Student: The target is a thioredoxin family protein from Actinomycetes: MVQVLVLYFASCPNWPEAGRRVRHALDQVGHPETAVTFVPVETDAEAAALGLRGSPTITVDGEDLFPAVLPPAGLSCRIYPTTSGPAGVPDLPDLIAALRERARR

The starting binder is a nanobody: EVQLVESGGGLVQTGDSLRLSCAASGSSIVNNTTAWFRQAPGKQRELVARVVPSGRTNYADFAKVRFTISRDTAKQTVYLQMSSLRPEDTAVYYCAVFEGGKLYWGQGTQVTVSS

Structure prediction before any mutation:
Amino acid sequence: MVQVLVLYFASCPNWPEAGRRVRHALDQVGHPETAVTFVPVETDAEAAALGLRGSPTITVDGEDLFPAVLPPAGLSCRIYPTTSGPAGVPDLPDLIAALRERARR
Amino acid sequence: EVQLVESGGGLVQTGDSLRLSCAASGSSIVNNTTAWFRQAPGKQRELVARVVPSGRTNYADFAKVRFTISRDTAKQTVYLQMSSLRPEDTAVYYCAVFEGGKLYWGQGTQVTVSS
């Protein structure tokens, strides 16, 4: 079963929007049954142990969904490249594409 | 294979205490973060408490005063002591182990708190 986590640091504000977009993308790629689990992370030691690489971090089966732009582990607010410039969450089309690419693996 | 079996749930009254237990096998609770999550009807599953390998604990805001996570590493068992229970604590409680970037779940144990 596919497991989707949104790891986050509460002081970074983008995790609720990331969750909504991930839910939307999962529905569009045919996985409405897949839950999105939110995992709060509060310390640098926890970030290293749980795999938070800036907030939000989105993983599928334990692997970062966007490995090409992988920041170091830590409590920073993560920046994703988008067609409209840097943003705190991936765009929906990029999420859909990433989920489809992950499914081919 | 990681296996987690929760027990100790039940029907209790507001103000009661309850202790949940989670027996773990196939994963070392001393070497992996273990946690309790809960899910009320119609709501998302949410973290209640966790304990990292060093023994350091972390709690959701609603749990910080009333709940205590602990473990007995010799018995491979994780506990959640719940006190001053309220109707809003009604949920299925899940034990979890974080290993290899993934959460492994037990079947859950129902806690129902009546007024």

Where do they meet?

Tutor: The site spans the target's helical residues A45, E46 and A48 to L50, strand residues L5 and T37 to P40, and loop residues Q3, E42, T43, G51, D61 and G62. Numbering is sequential along each chain, with no antibody scheme. All structures and binding effects here are computed rather than measured.

The binder's R50, in CDR2, forms a salt bridge with target E46 and a hydrogen bond to the P40 backbone. Binder N58 hydrogen-bonds to target E42. Binder T33, R50 and F98 gather around target L50, with F98 also reaching L5. In CDR3, K102 rests against target D61, and the L103 backbone hydrogen-bonds to target Q3. Framework residues Q44 and L47 lie against target F38 and P40, respectively.

Student: In round one, does the binder mutation L103S weaken or strengthen binding?

Tutor: It greatly weakens predicted binding, leaving no reliable pose. Serine could still make the backbone hydrogen bond to target Q3, so the loss probably reflects leucine's nonpolar bulk near the target's strands.

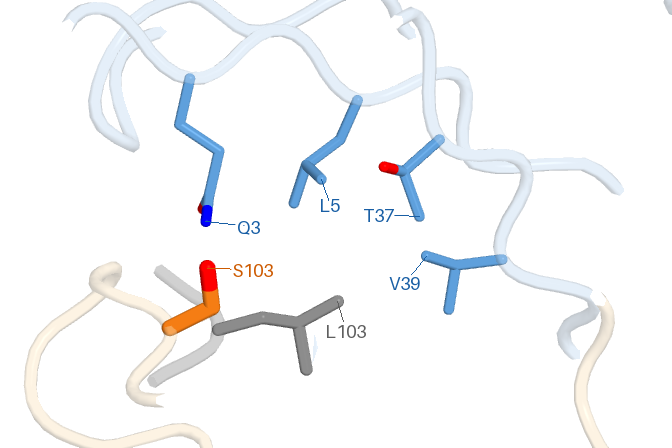
L103S laid onto the earlier pose near target Q3, L5 and V39, with the old side chain gray, the new one orange and target residues blue. Dashes in these pictures mark polar contacts in a single prediction; a bond that most other predictions lack is treated as absent in the text.

Student: Round two combines T33W, R50Y, R56L and F98Y. Would dropping it mean missing a better binder?

Tutor: No, predicted binding declines steeply, and no dependable pose emerges. Tyrosine cannot replace the binder arginine's salt bridge to target E46, and new rings may crowd target L50, but no single mutation can be blamed.

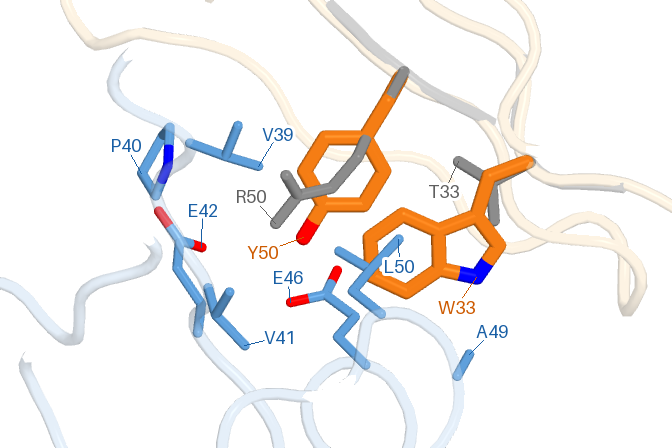
R50Y and T33W laid onto the earlier pose near target P40, E46 and L50.

Student: Does the G100F and G101K variant retain, exceed or fall short of the running best's binding?

Tutor: It falls short in the prediction. Both glycines only graze the target. Binder F100 adds little, while K101 settles against target L50, G51 and G62. However, binder T33 loses target L50 and F98 loses target L5, which may outweigh the gain.

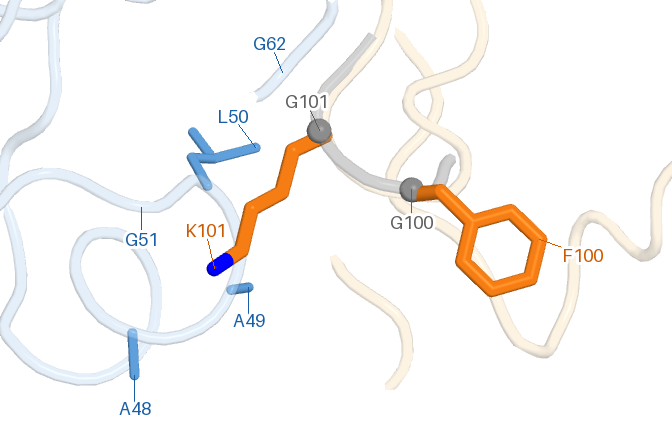
G101K and G100F near target L50, G51 and G62.

Student: Is binding lower or higher after R56Q and N58T?

Tutor: Higher, as modelled, and this becomes the running best. Binder R56 has no steady contact, whereas Q56 lies against target T43 and hydrogen-bonds to it and to E46. Binder T58 trades asparagine's hydrogen bond to target E42 for one to E46, and packs against both glutamates. F98 loses target L5. Neutral hydrogen-bond donors seem to suit this acidic patch, though the two mutations' shares are unknown.

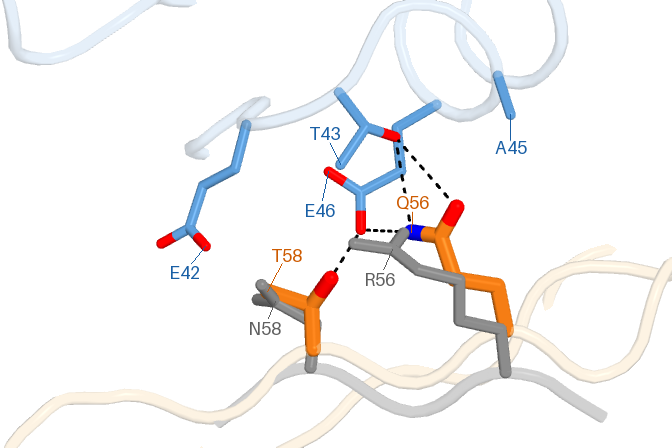
N58T and R56Q near target E42, T43 and E46.

Student: Do F98Y and L103I together weaken or strengthen binding?

Tutor: Neither; predicted binding is about steady, so the running best stays. Binder Y98 keeps target L50 and adds V39, while I103 preserves leucine's contacts with target Q3 and L5. Binder T33 loses target L50, perhaps offsetting the addition.

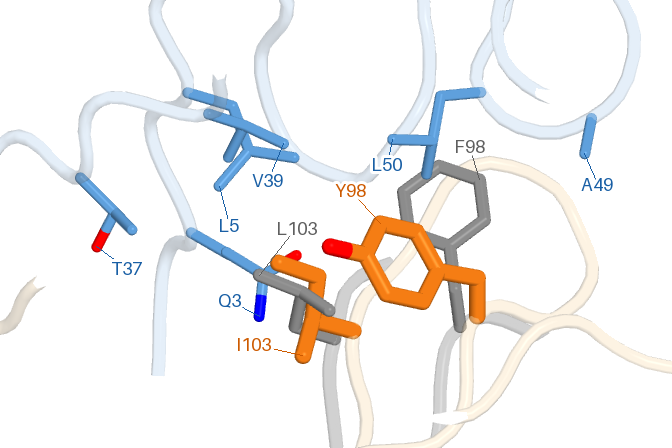
L103I and F98Y near target Q3, L5, V39 and L50.

Student: Suppose I drop round six, with T33I, R50L, T58Q and G100M. Do I miss a better binder?

Tutor: No, computed binding falls sharply. Leucine at binder position 50 touches target E46 but gives up the salt bridge and the P40 hydrogen bond, a plausible cause. The variant loses even though Q58 bonds to target P40 and E46, I33 adds target A49, and F98 regains target L5. Binder M100 finds no steady partner.

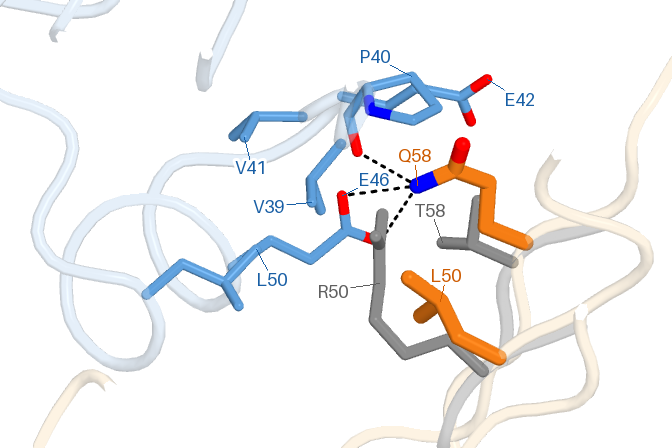
T58Q and R50L near target P40, E42 and E46.

Student: With R50K, Q56T, Y59N and F98D, does binding match, exceed or fall short of the running best?

Tutor: It is predicted to fall far short, with no trustworthy pose. Lysine keeps the charge but lacks arginine's broad hydrogen-bonding group, and aspartate puts a charge where the binder's ring meets target L50. Either could hurt, as could losing Q56's hydrogen bonds.

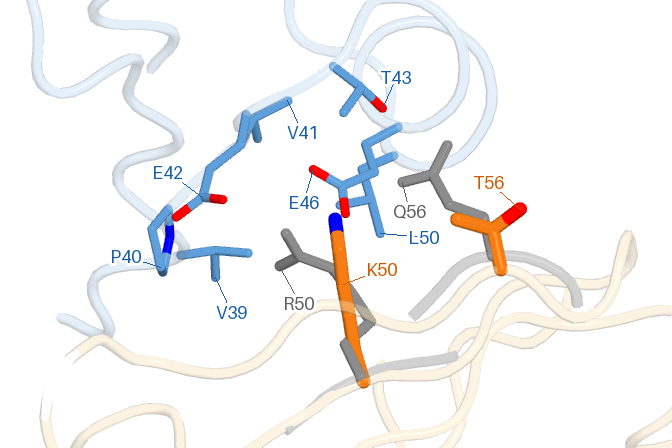
R50K and Q56T laid onto the earlier pose near target P40, T43 and E46.

Student: Is binding lower or higher after L103R?

Tutor: Much lower, by prediction, and the binder cannot be placed reliably. In the running best, L103 lies against target L5. Since both small serine and long, charged arginine fare badly, this spot seems to need a nonpolar side chain.

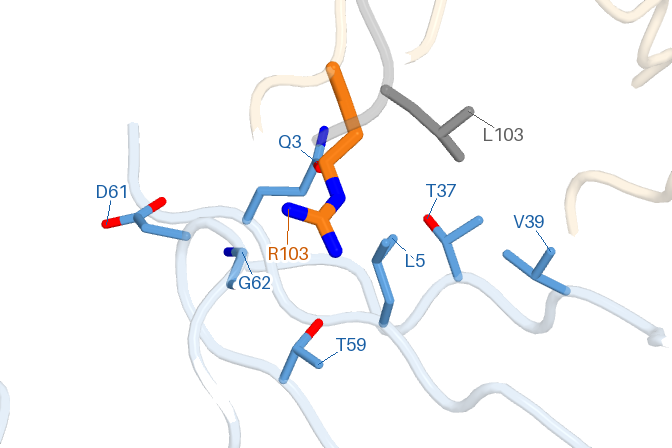
L103R laid onto the earlier pose near target Q3, L5 and D61.

Student: Round nine brings T33I, G100S, G101Y and L103I. Do they weaken or strengthen binding?

Tutor: They strengthen predicted binding, and all four enter the running best. Where glycine only brushes the surface, binder Y101 covers target A49, L50, G51 and G62. Both isoleucines keep their predecessors' contacts, S100 has no steady contact, and F98 gains target V39. Target glycines leave backbone accessible to a flat ring, so the tyrosine is a plausible contributor, though this round does not isolate it.

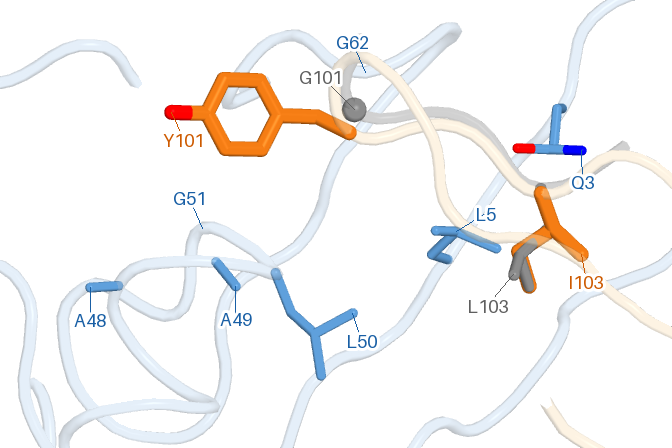
G101Y and L103I near target L5, A49, L50, G51 and G62.

Student: Would leaving out the R50N and I103L variant mean missing a better binder?

Tutor: No, expected binding drops heavily, without a reliable pose. Leucine serves at binder position 103 in earlier designs, so suspicion falls on R50N. Asparagine is short and uncharged, and cannot form the salt bridge with target E46.

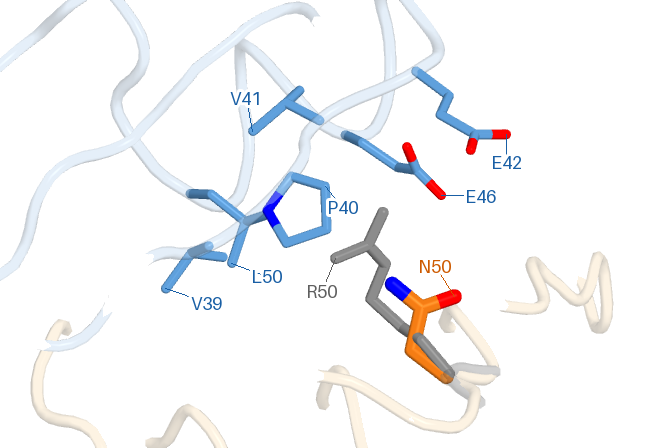
R50N laid onto the earlier pose near target P40 and E46.

Student: Does the T58I, Y59P, F98S and I103P variant retain, exceed or fall short of the running best's binding?

Tutor: It falls far short in the modelling, and its placement is uncertain. The binder loses T58's hydroxyl beside target E46 and F98's ring against target V39 and L50. Prolines also restrict the backbone and lack an amide hydrogen, so several causes are possible.

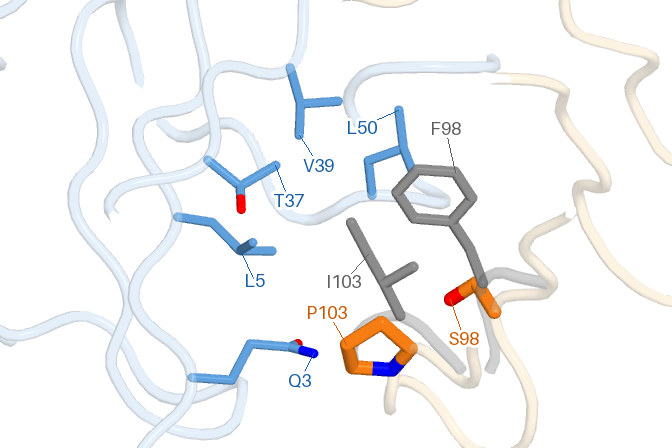
I103P and F98S laid onto the earlier pose near target Q3, L5, V39 and L50.

Student: Is binding lower or higher after Y101W?

Tutor: Predicted binding is far lower. Binder W101 keeps target L50 and G51 and hydrogen-bonds to the A49 backbone, but loses tyrosine's packing against A49 and G62. The larger ring may fit less well, although these contacts hardly explain so large a drop.

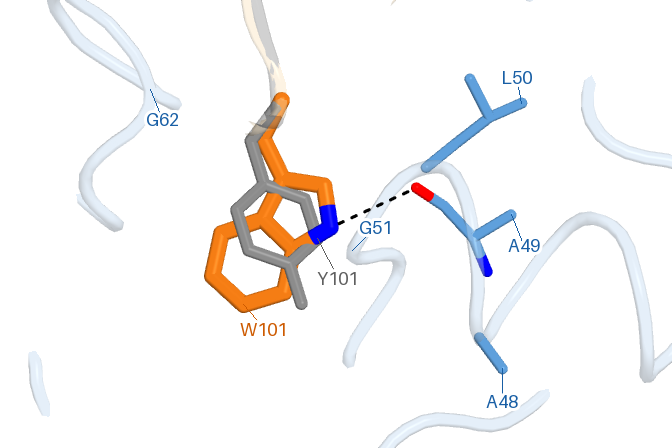
Y101W near target A49, L50, G51 and G62.

Student: Do R50H, F98L, Y101F and I103P weaken or strengthen binding?

Tutor: They weaken it severely in the prediction, and no convincing pose remains. Histidine is shorter than arginine and mostly neutral, so it probably pairs poorly with target E46. Three of the binder's CDR3 contact residues change too, so the round cannot tell us whether Y101's hydroxyl matters.

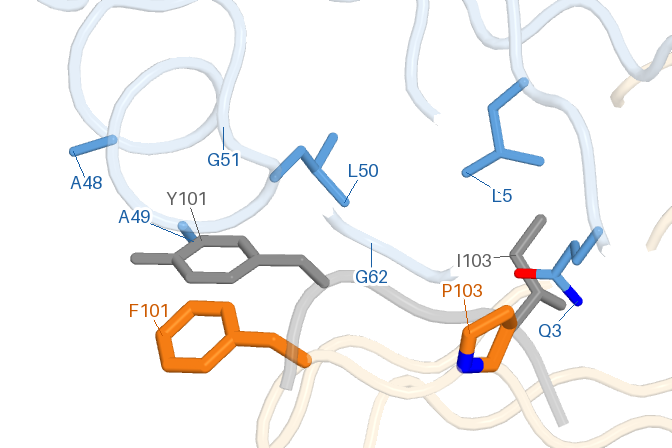
Y101F and I103P laid onto the earlier pose near target Q3, L5, L50 and G62.

Student: If I drop the variant with R50K, T58I, Y101I and K102R, do I miss a better binder?

Tutor: No, modelled binding declines greatly, with no dependable pose. The mutations alter two of the binder's links to target E46, remove the ring over target G51 and change the side chain against target D61. Their effects cannot be separated.

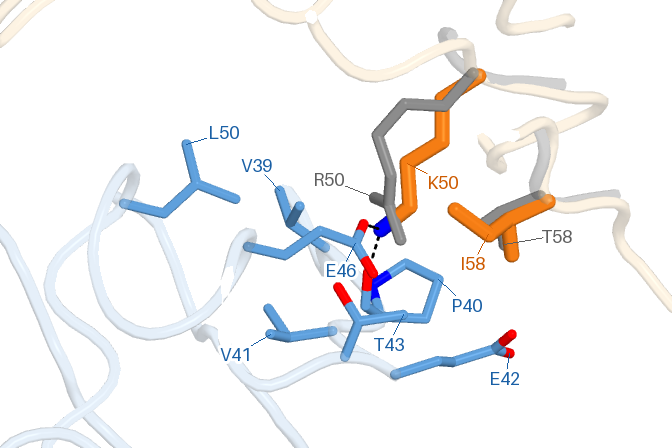
R50K and T58I near target P40, E42 and E46.

Student: With T58E, Y59F, F98L and I103E, does binding match, exceed or fall short of the running best?

Tutor: It is computed to fall far short, and no pose is trustworthy. Binder E58 would bring negative charge beside target E42 and E46, while E103 would put it against nonpolar target L5. Repulsion and the cost of burying a charge are reasonable suspects.

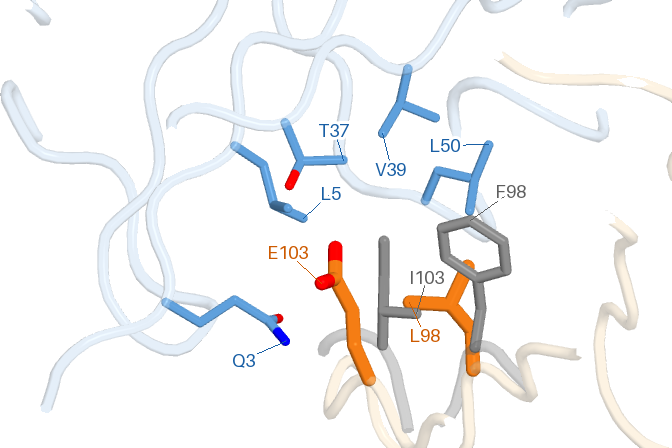
I103E and F98L laid onto the earlier pose near target L5, V39 and L50.

Student: Is binding lower or higher after F98Y alone?

Tutor: Higher, by prediction, making this the running best. Binder Y98 touches target V39 and L50 as phenylalanine does, but its neighbours adjust. Binder Y101 gains a backbone-to-backbone hydrogen bond with target A49, and I33 and R50 now press against target E46. In exchange, I33 loses target L50, R50 loses its bond to target P40, and T58 loses its packing against target E42. The benefit may come from this resettling. The same mutation alongside L103I makes little difference in round five, which suggests that context matters.

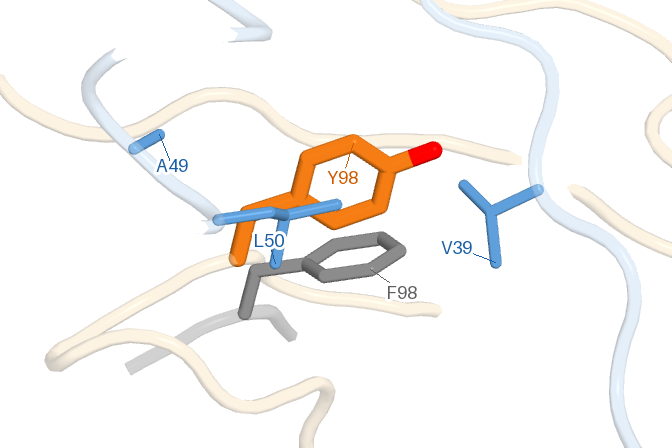
F98Y near target V39, A49 and L50.

Student: Which design is best overall?

Tutor: That variant, carrying T33I, R56Q, N58T, F98Y, G100S, G101Y and L103I: EVQLVESGGGLVQTGDSLRLSCAASGSSIVNNITAWFRQAPGKQRELVARVVPSGQTTYADFAKVRFTISRDTAKQTVYLQMSSLRPEDTAVYYCAVYESYKIYWGQGTQVTVSS

It is predicted to bind far better than the start, with a confidently modelled interface.

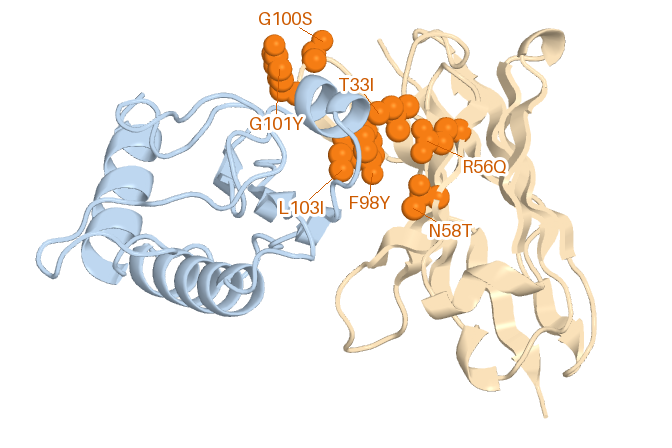
The whole final complex, with the target pale blue, the binder pale orange and side chains that differ from the start as orange spheres.

Student: What does this target want from a binder?

Tutor: The predictions favor arginine at binder position 50, paired with target E46. Every variant replacing it fares much worse, though each carries other mutations too. In CDR3, they favor tyrosine at 98 against target V39 and L50, tyrosine at 101 across target A49 to G51 and G62, and isoleucine or leucine at 103 beside target L5, its backbone bonded to Q3.

Neutral, polar Q56 and T58 help the binder as a pair when introduced, although neither is among the final design's main contacts. Binder I33 meets target A45 and E46, K102 meets target D61, and framework Q44, L47 and W105 cover target F38, P40 and T37, respectively.

The clearest things to avoid, on these predictions, are serine or arginine at binder position 103 and tryptophan at 101. Combined mutations also argue, less directly, against losing the ring at 98, adding prolines at 59 or 103, and placing acidic side chains at 58, 98 or 103.